Designing a minibinder against UPF0225 protein RINTU1_24620

The target is UPF0225 protein RINTU1_24620, from Enterobacterales.

Target sequence: MSIFCPCGSTLEYNICCEPYITGKKIASEPGILMRSRYSAYVKCNVDYLIISWHPDCHPENFRNTLMQKERKWHGLTVIEESVGSHIDEGFVEFSACFTDKNTAKKITIHERSRFLRVNKCWYYIDGIFK

Starting binder sequence: GVRRILEGLIEKYAPVVNAGMVAAIRDDLADIVRGISRREQREFKRLVKRYIRRYKRLGTSKAIRKTLTLLRITLDVVEDTEELNEAADQ

Backbone model:
């Protein structure tokens, strides 16, 4: 059992991503939200994934899809963080890796993700694979 | 038919294909592909390849790029299923 945060910060989970996932802290930047969402994928915390995904994207439609058995994730690398067209729009480019359940192959994904801030809260919107 | 399956997948998943969803999408695709006959799997593979060629010519909009990403994931899953089928036949 690892006490380190899945997001790769080298901090313990309980002082890194957990405060955001449990609502004790509010992410002040898109990168913080993205790391906490990655940790939520690792921990299978579907409720957090839904509440942190902008409601206009109708994330509740994907609850059953997101409620998968634990899946093996192998790390997260944040490549770039940038401000969008205004201070309430942000982008995070990252790479992540998981083991495919059916083939046991390691799948690496590379995405540039878009985030919007609404009422001081950042939300995931969508992303483009690289 | 397999065309209806593919068009349904595009409608369902292309708007939401992203890093967080890809693992779950692959699982769903694998179940769907395993659930059709091997002949239908070959037909489906040909159809996916045709859609990739078509979408590559439509431009570079975000919607087109997301659809192409889904189609490439789908092709990977079909090919993985063929490999698993061949291994099981050994």
């Amino acid at each position: 059992m690892s006490i380190f945060c899945p997001c790769g910060s080298t901090l313990e989970y309980n002082i890194c991503c957990e405060p955001y996932i449990t609502g004790k802290k509010i992410a002040s930047e898109p990168g913080i939200l993205m790391r906490s969402r990655y940790s939520a994928y690792v921990k299978c915390n579907v409720d957090y994934l839904i509440i942190s995904w902008h409601p206009d994207c109708h994330p509740e439609n994907f609850r059953n899809t997101l409620m998968q058995k634990e899946r093996k994730w192998h790390g997260l690398t944040v490549i770039e963080e940038s401000v969008g067209s205004h201070i309430d729009e942000g982008f995070v480019e990252f790479s992540a890796c998981f083991t495919d359940k059916n083939t046991a192959k390691k799948i690496t994904i590379h995405e540039r993700s878009r985030f919007l801030r609404v009422n001081k809260c950042w939300y995931y919107i969508d992303g483009i694979f690289k | 038919g397999v065309r209806r399956i593919l068009e349904g997948l595009i409608e369902k998943y292309a708007p939401v294909v992203n890093a967080g969803m890809v693992a779950a999408i692959r699982d769903d695709l694998a179940d769907i592909v395993r659930g059709i006959s091997r002949r239908e799997q070959r037909e489906f593979k040909r159809l996916v390849k045709r859609y990739i060629r078509r979408y590559k010519r439509l431009g570079t909009s975000k919607a087109i790029r997301k659809t192409l990403t889904l189609l490439r994931i789908t092709l990977d899953v079909v090919e993985d299923t063929e490999e698993l089928n061949e291994a099981a036949d050994q």

All structures and outcomes here are computed rather than measured, so experiments could tell a different story.

1. What do the loop mutations V16N and V17I do to the starting binder? Result: Predicted binding is stronger, and this design becomes the current lead. N16 keeps valine's contact with target F62 but leaves target W53, while the longer I17 rests on target F129, which V17 only grazes. Binder N18 and M21 lose some contacts. Better coverage of the F129 ring may outweigh these losses, but neither mutation is tested alone.

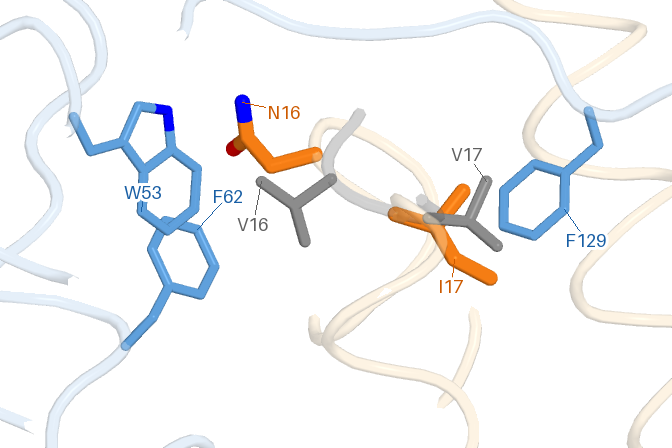
V16N and V17I are shown near target W53, F62 and F129, with old side chains gray, new ones orange and target residues blue. In every panel, a dashed line is a polar contact in that particular model; the text follows the consensus of the predictions, so the two can differ.

2. How does the current lead respond to N18M, V22T and E83T? Result: Predicted affinity decreases sharply. In the loop, M18 adds target W53 to its contact with Y124. However, T22 in helix 2 loses target F129 and brings a hydroxyl beside the nonpolar F98 and I109, while T83 in helix 4 gives up the salt bridge to target K105. Either loss could matter, and the three effects cannot be separated.

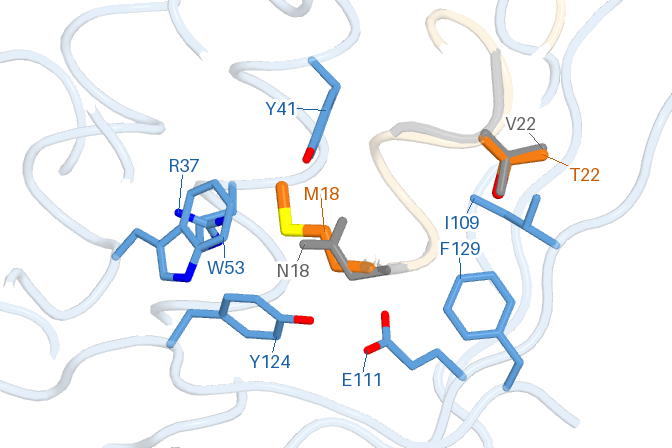
N18M and V22T are shown with target residues including W53, I109, Y124 and F129.

3. What follows from A23M in helix 2? Result: The design is predicted to bind worse. Methionine keeps alanine's contacts with target R71 and F98 and also reaches W73, and binder R26 and D27 gain contacts too. These gains do not explain the decline, though a long side chain may fit here only with strain.

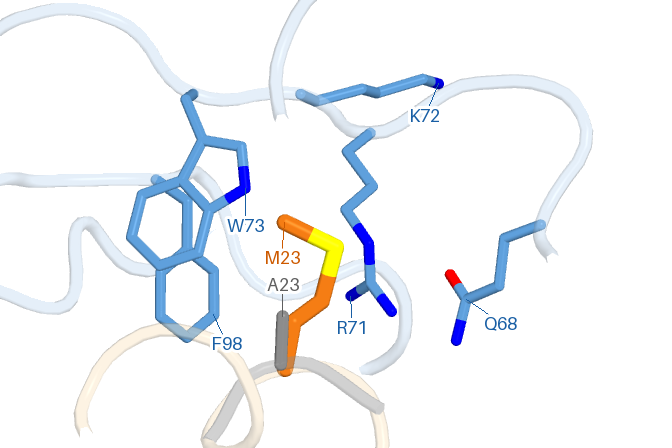
A23M is shown with target residues including R71, W73 and F98.

4. Does K12R in helix 1 make a difference? Result: Predicted binding is about the same, and the mutation is not kept. Lysine only brushes target F62, and arginine finds no lasting partner. Exchanging one positive side chain for another at the edge of the interface seems to matter little.

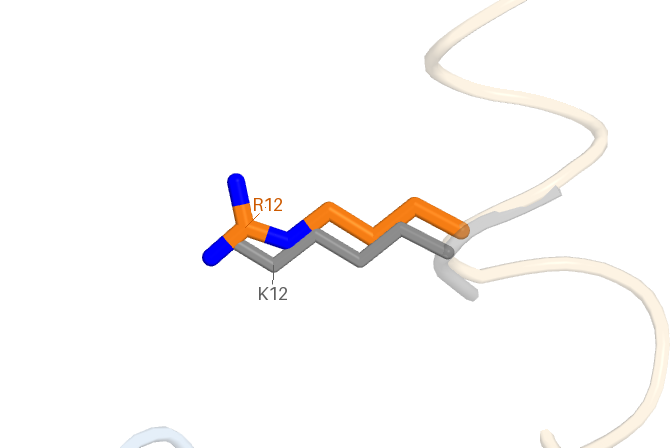
K12R is shown with no target residue close enough to draw.

5. What is the effect of N16A in the loop? Result: Predicted binding is weaker. Alanine touches target W53 as well as F62, binder M21 reaches target L66, and binder K66 pairs with target D126. The contacts do not account for the outcome. One possibility is that asparagine supports the loop's shape better than alanine does.

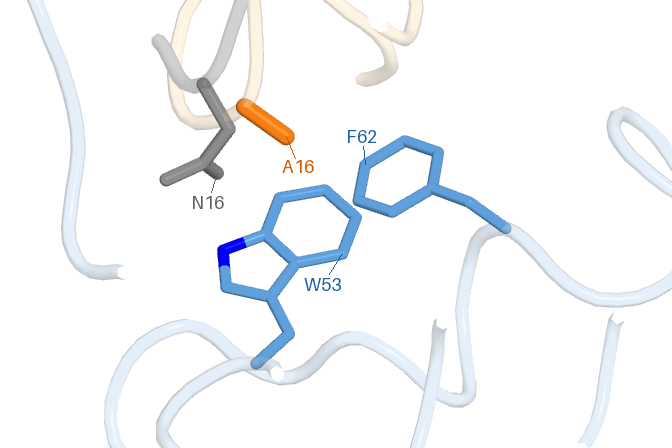
N16A is shown beside target W53 and F62.

6. How does a design with R26A, D27G and E83A fare? Result: It is predicted to bind far worse, and the binder can no longer be placed reliably on the target. In the current lead, R26, D27 and E83 form salt bridges with target D100, R71 and K105, respectively. The replacements cannot make these pairs, and glycine may also loosen helix 2, though each mutation's share is unknown.

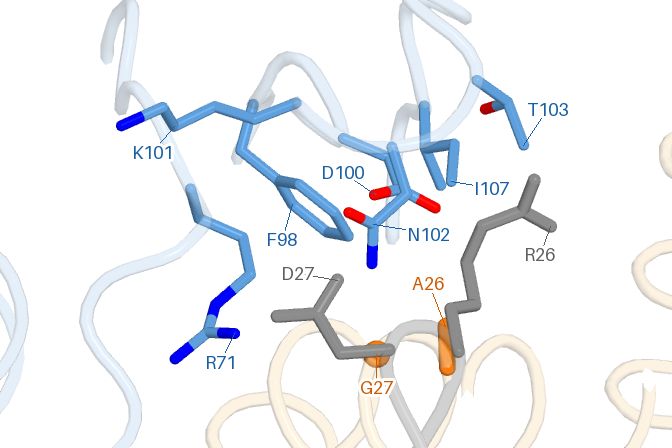
R26A and D27G are shown with target residues including R71, D100 and I107.

7. What happens when A23G is combined with K62L? Result: Predicted affinity is essentially unchanged, so the current lead stays. G23 retains little of alanine's contact with target R71 and F98. In helix 4, L62 trades a salt bridge to target D126 for nonpolar contact with target I128, which binder R65 now also meets. The changes may each be minor, or they may cancel.

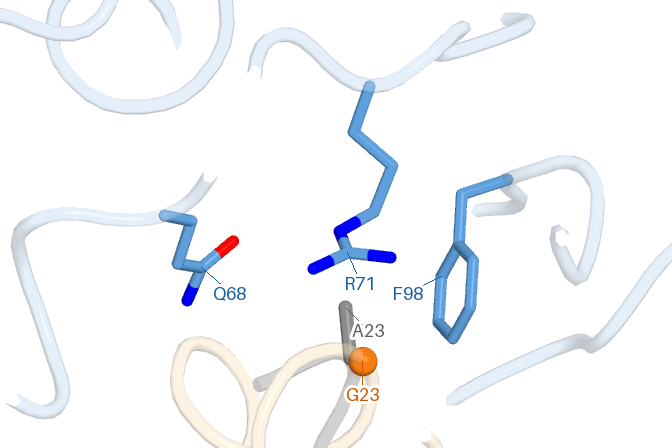
A23G is shown near target Q68, R71 and F98.

8. What do A24I and R34L do in helix 2? Result: Predicted binding is much weaker. A24 lies against target T65 and Q68, whereas I24 meets T65 and L66. L34 loses only arginine's faint contact with target N102. Crowding of the target helix by the branched isoleucine is a plausible cause, but R34L could also contribute.

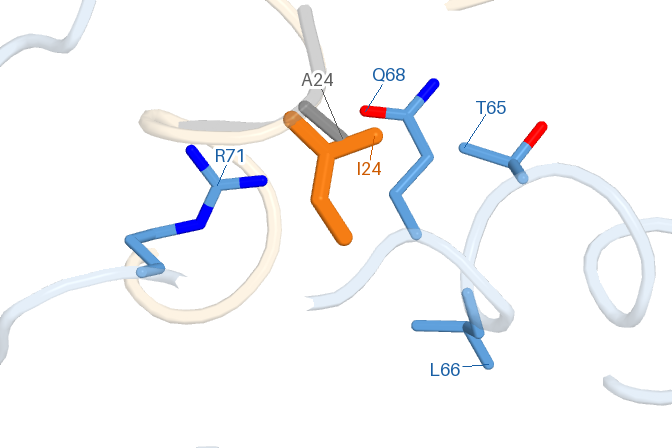
A24I is shown with target T65, L66, Q68 and R71.

9. How does the pair N16V and G20Q compare with the current lead? Result: Predicted affinity decreases. V16 regains target W53. G20, in helix 2, hardly reaches target Y41, but Q20 extends among target M34, Y41, F94 and Y124 and hydrogen-bonds to R37 and S113. Burying a polar amide may cost more than those bonds repay, although the return to valine could also be responsible.

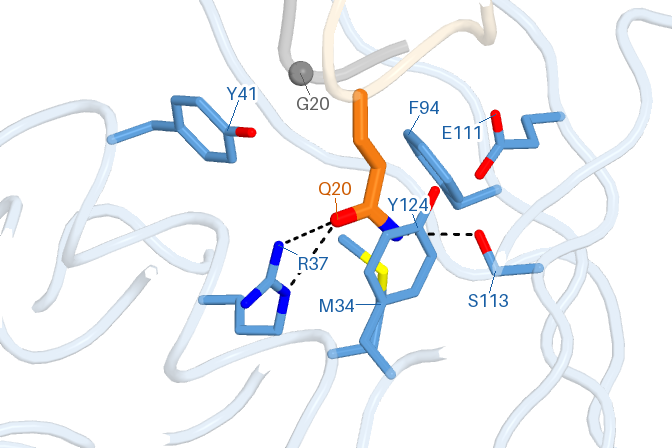
G20Q is shown among target M34, R37, Y41, F94, E111, S113 and Y124.

10. What comes of reversing a charge in helix 4 with R65E? Result: The design is predicted to bind about as well, and is not carried forward. Arginine only skims target I128, and glutamate makes no steady contact, which suggests that the target hardly senses the charge here.

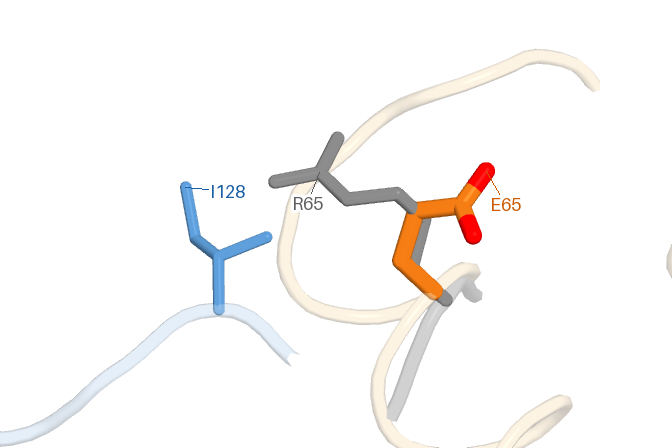
R65E is shown near target I128.

11. What is the outcome of R26Y with L84Q? Result: Predicted binding is weaker. Y26 still leans on target I107 but cannot replace arginine's salt bridge to D100. In helix 4, Q84 turns a marginal contact into a hydrogen bond to the backbone of target N102, while binder A19 loses target I109. The missing charge pair probably contributes, though it is not isolated.

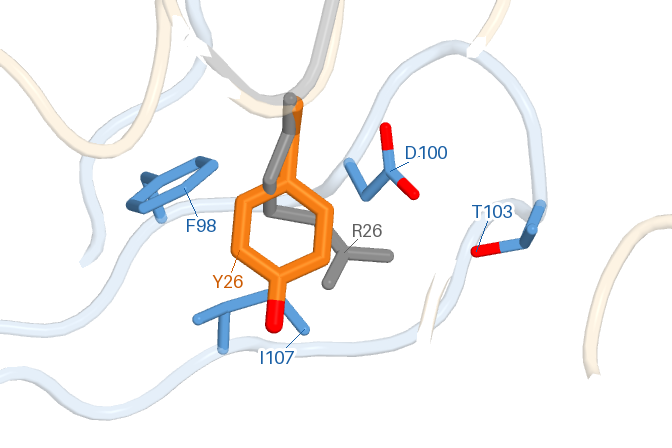
R26Y is shown with target F98, D100, T103 and I107.

12. What if R26Y comes with K12I and K66V instead? Result: Predicted affinity decreases greatly, and no dependable bound arrangement emerges. Tyrosine again lacks the charge that pairs with target D100, and valine cannot supply the hydrogen bond from binder K66 to the backbone of target G127. Binder K12 has little contact to lose. The two polar losses may add up, but there are no new contacts to check this against.

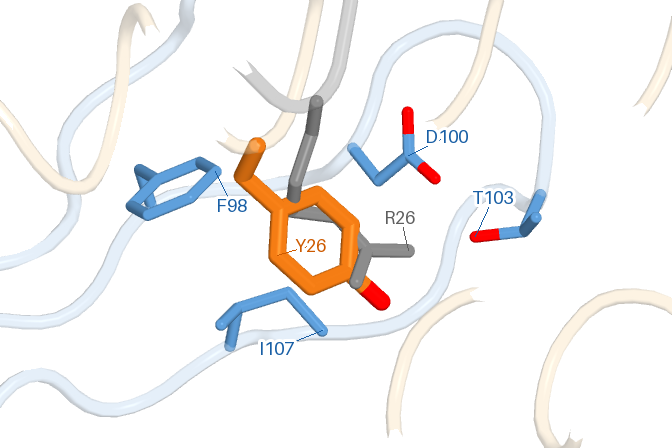
R26Y in this design is shown near target F98, D100, T103 and I107.

13. What does G20L do on its own? Result: The design is predicted to bind better and becomes the current lead. Where glycine scarcely meets target Y41, leucine nestles among target Y38, Y41, W73, F94 and I109. Binder Y13 also gains a hydrogen bond to target T65. Leucine appears to fill a largely aromatic pocket without the cost of burying a polar group, a cost that glutamine may pay in design 9.

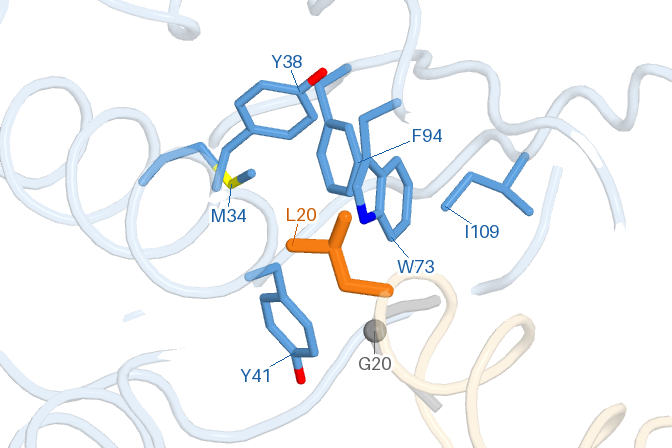
G20L is shown among target M34, Y38, Y41, W73, F94 and I109.

14. How do N16M and R34N affect the current lead? Result: Predicted binding stays level, and neither mutation is kept. M16 loses asparagine's hydrogen bond to the backbone of target C57, but still touches C57 and F62 and adds W53. N34 loses arginine's hydrogen bond to target N102, which binder A30 now contacts. Extra nonpolar contact may offset the lost bonds.

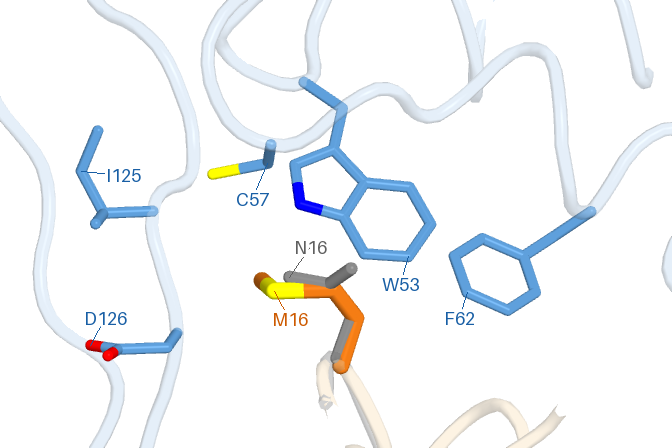
N16M is shown with target residues including W53, C57 and F62.

15. What happens with A19I in helix 2? Result: Predicted binding is far weaker. Isoleucine keeps alanine's contacts with target I109, E111 and F129, including the backbone hydrogen bond to E111, and adds F94. Meanwhile binder L20 loses target Y38, and binder Y13 loses target T65. The extra bulk probably shifts the binder in a place where alanine already fits closely.

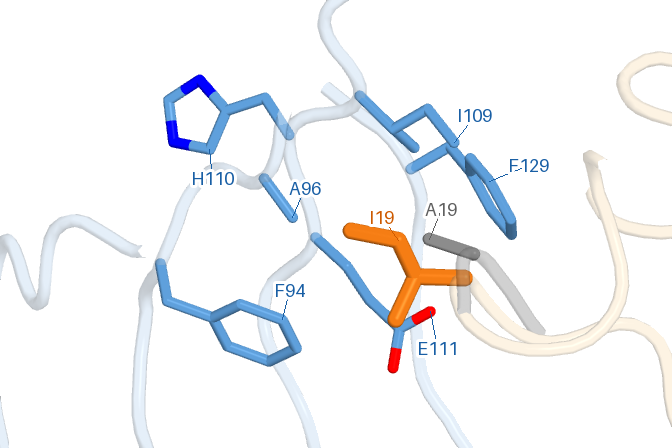
A19I is shown with target residues including F94, I109, E111 and F129.

16. What is the effect of R26K, which keeps the positive charge? Result: Predicted affinity decreases. Lysine preserves the salt bridge to target D100 but loses the contact with target I107. Tyrosine in design 11 does the opposite, so this position seems to need both the charge and the broad contact surface of arginine.

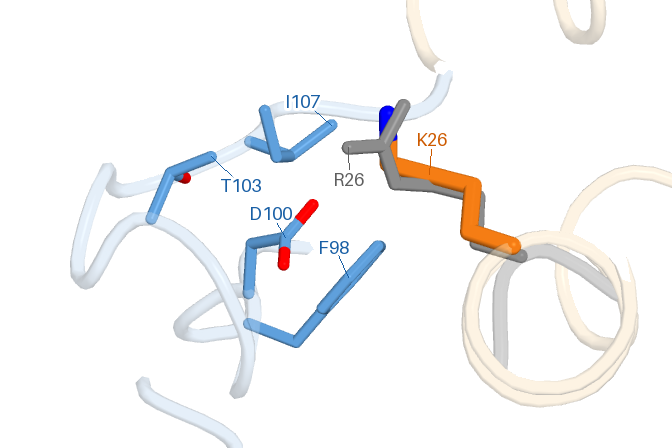
R26K is shown beside target F98, D100, T103 and I107.

17. How does a design with K12F, I17V and A30F fare? Result: Predicted affinity increases, and all three mutations pass into the current lead. F12 lies against target N61 and F62, and F30 in helix 2 covers target N102 and T103, both replacing residues with only glancing contacts. V17 keeps target F129, and binder D28 takes over from Y13 in hydrogen-bonding to target T65. The two rings plausibly extend the interface, though no single mutation can be credited.

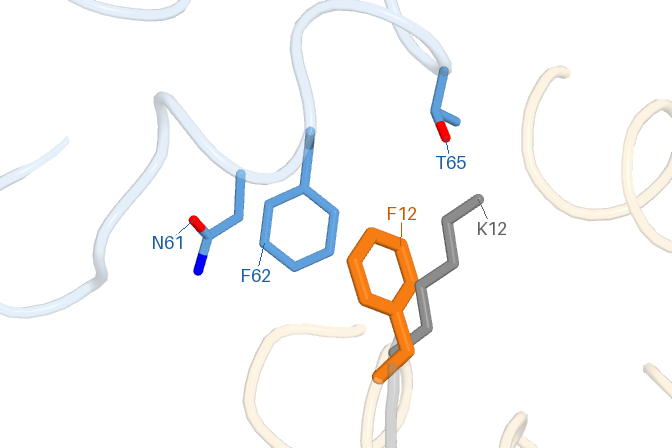
K12F is shown with target N61, F62 and T65.

18. What follows from F12R, D27A and L84S? Result: The design is predicted to bind worse. R12 exchanges the ring's contacts with target N61 and F62 for a hydrogen bond to T65. A27 loses salt bridges to target R71 and K101 and a hydrogen bond to N102, while S84 gives up only faint contacts. Binder positions 12 and 27 are the likelier causes, but their effects are not separated.

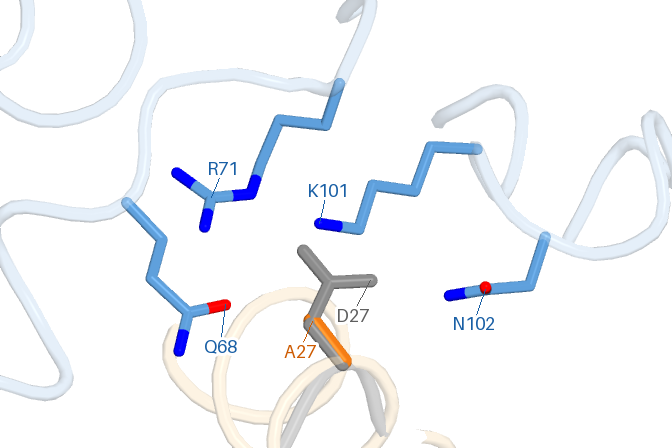
D27A is shown near target Q68, R71, K101 and N102.

19. Does K62N in helix 4 change anything? Result: Predicted affinity is about the same, and the current lead stays. N62 loses the salt bridge to target D126, but binder K66 takes it up and binder I73 meets target F129. Together with design 7, this suggests that binder K62 is replaceable.

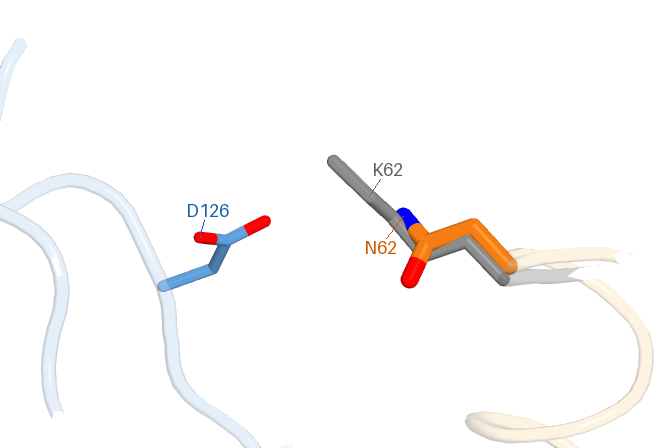
K62N is shown beside target D126.

The best design overall is design 17, which is predicted to bind far better than the starting binder. It carries K12F, V16N, G20L and A30F, with position 17 back at its original valine.

Final binder sequence: GVRRILEGLIEFYAPNVNALMVAAIRDDLFDIVRGISRREQREFKRLVKRYIRRYKRLGTSKAIRKTLTLLRITLDVVEDTEELNEAADQ

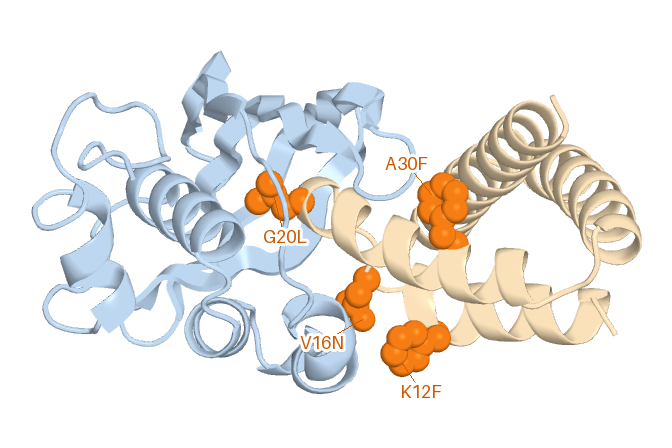
The whole final complex is shown with the target pale blue, the binder pale orange and the side chains that differ from the start as orange spheres.

The predictions favor an interface built on binder helix 2 and the loop before it. At its center, they favor a nonpolar side chain such as leucine at position 20, in the pocket lined by target Y38, Y41, W73, F94 and I109. Binder M21 and V22 extend this nonpolar patch toward target W53 and F129, respectively. Alanine suits binder positions 19, 23 and probably 24, where designs with larger residues are predicted to bind worse even when they add contacts.

Around that center, the predictions favor arginine at binder position 26, reaching both target D100 and I107. Acidic residues at 27, facing target R71 and K101, and at 83, facing target K105, also appear useful, as do aromatic rings at 12 and 30, although that evidence comes from combined mutations. At binder position 16, asparagine is favored over alanine and methionine appears tolerated, while positions 62 and 65 accept change. The things to avoid are added bulk at the close-fitting alanines, loss of the salt bridges from helix 2 and, more tentatively, polar side chains at binder positions 20 and 22.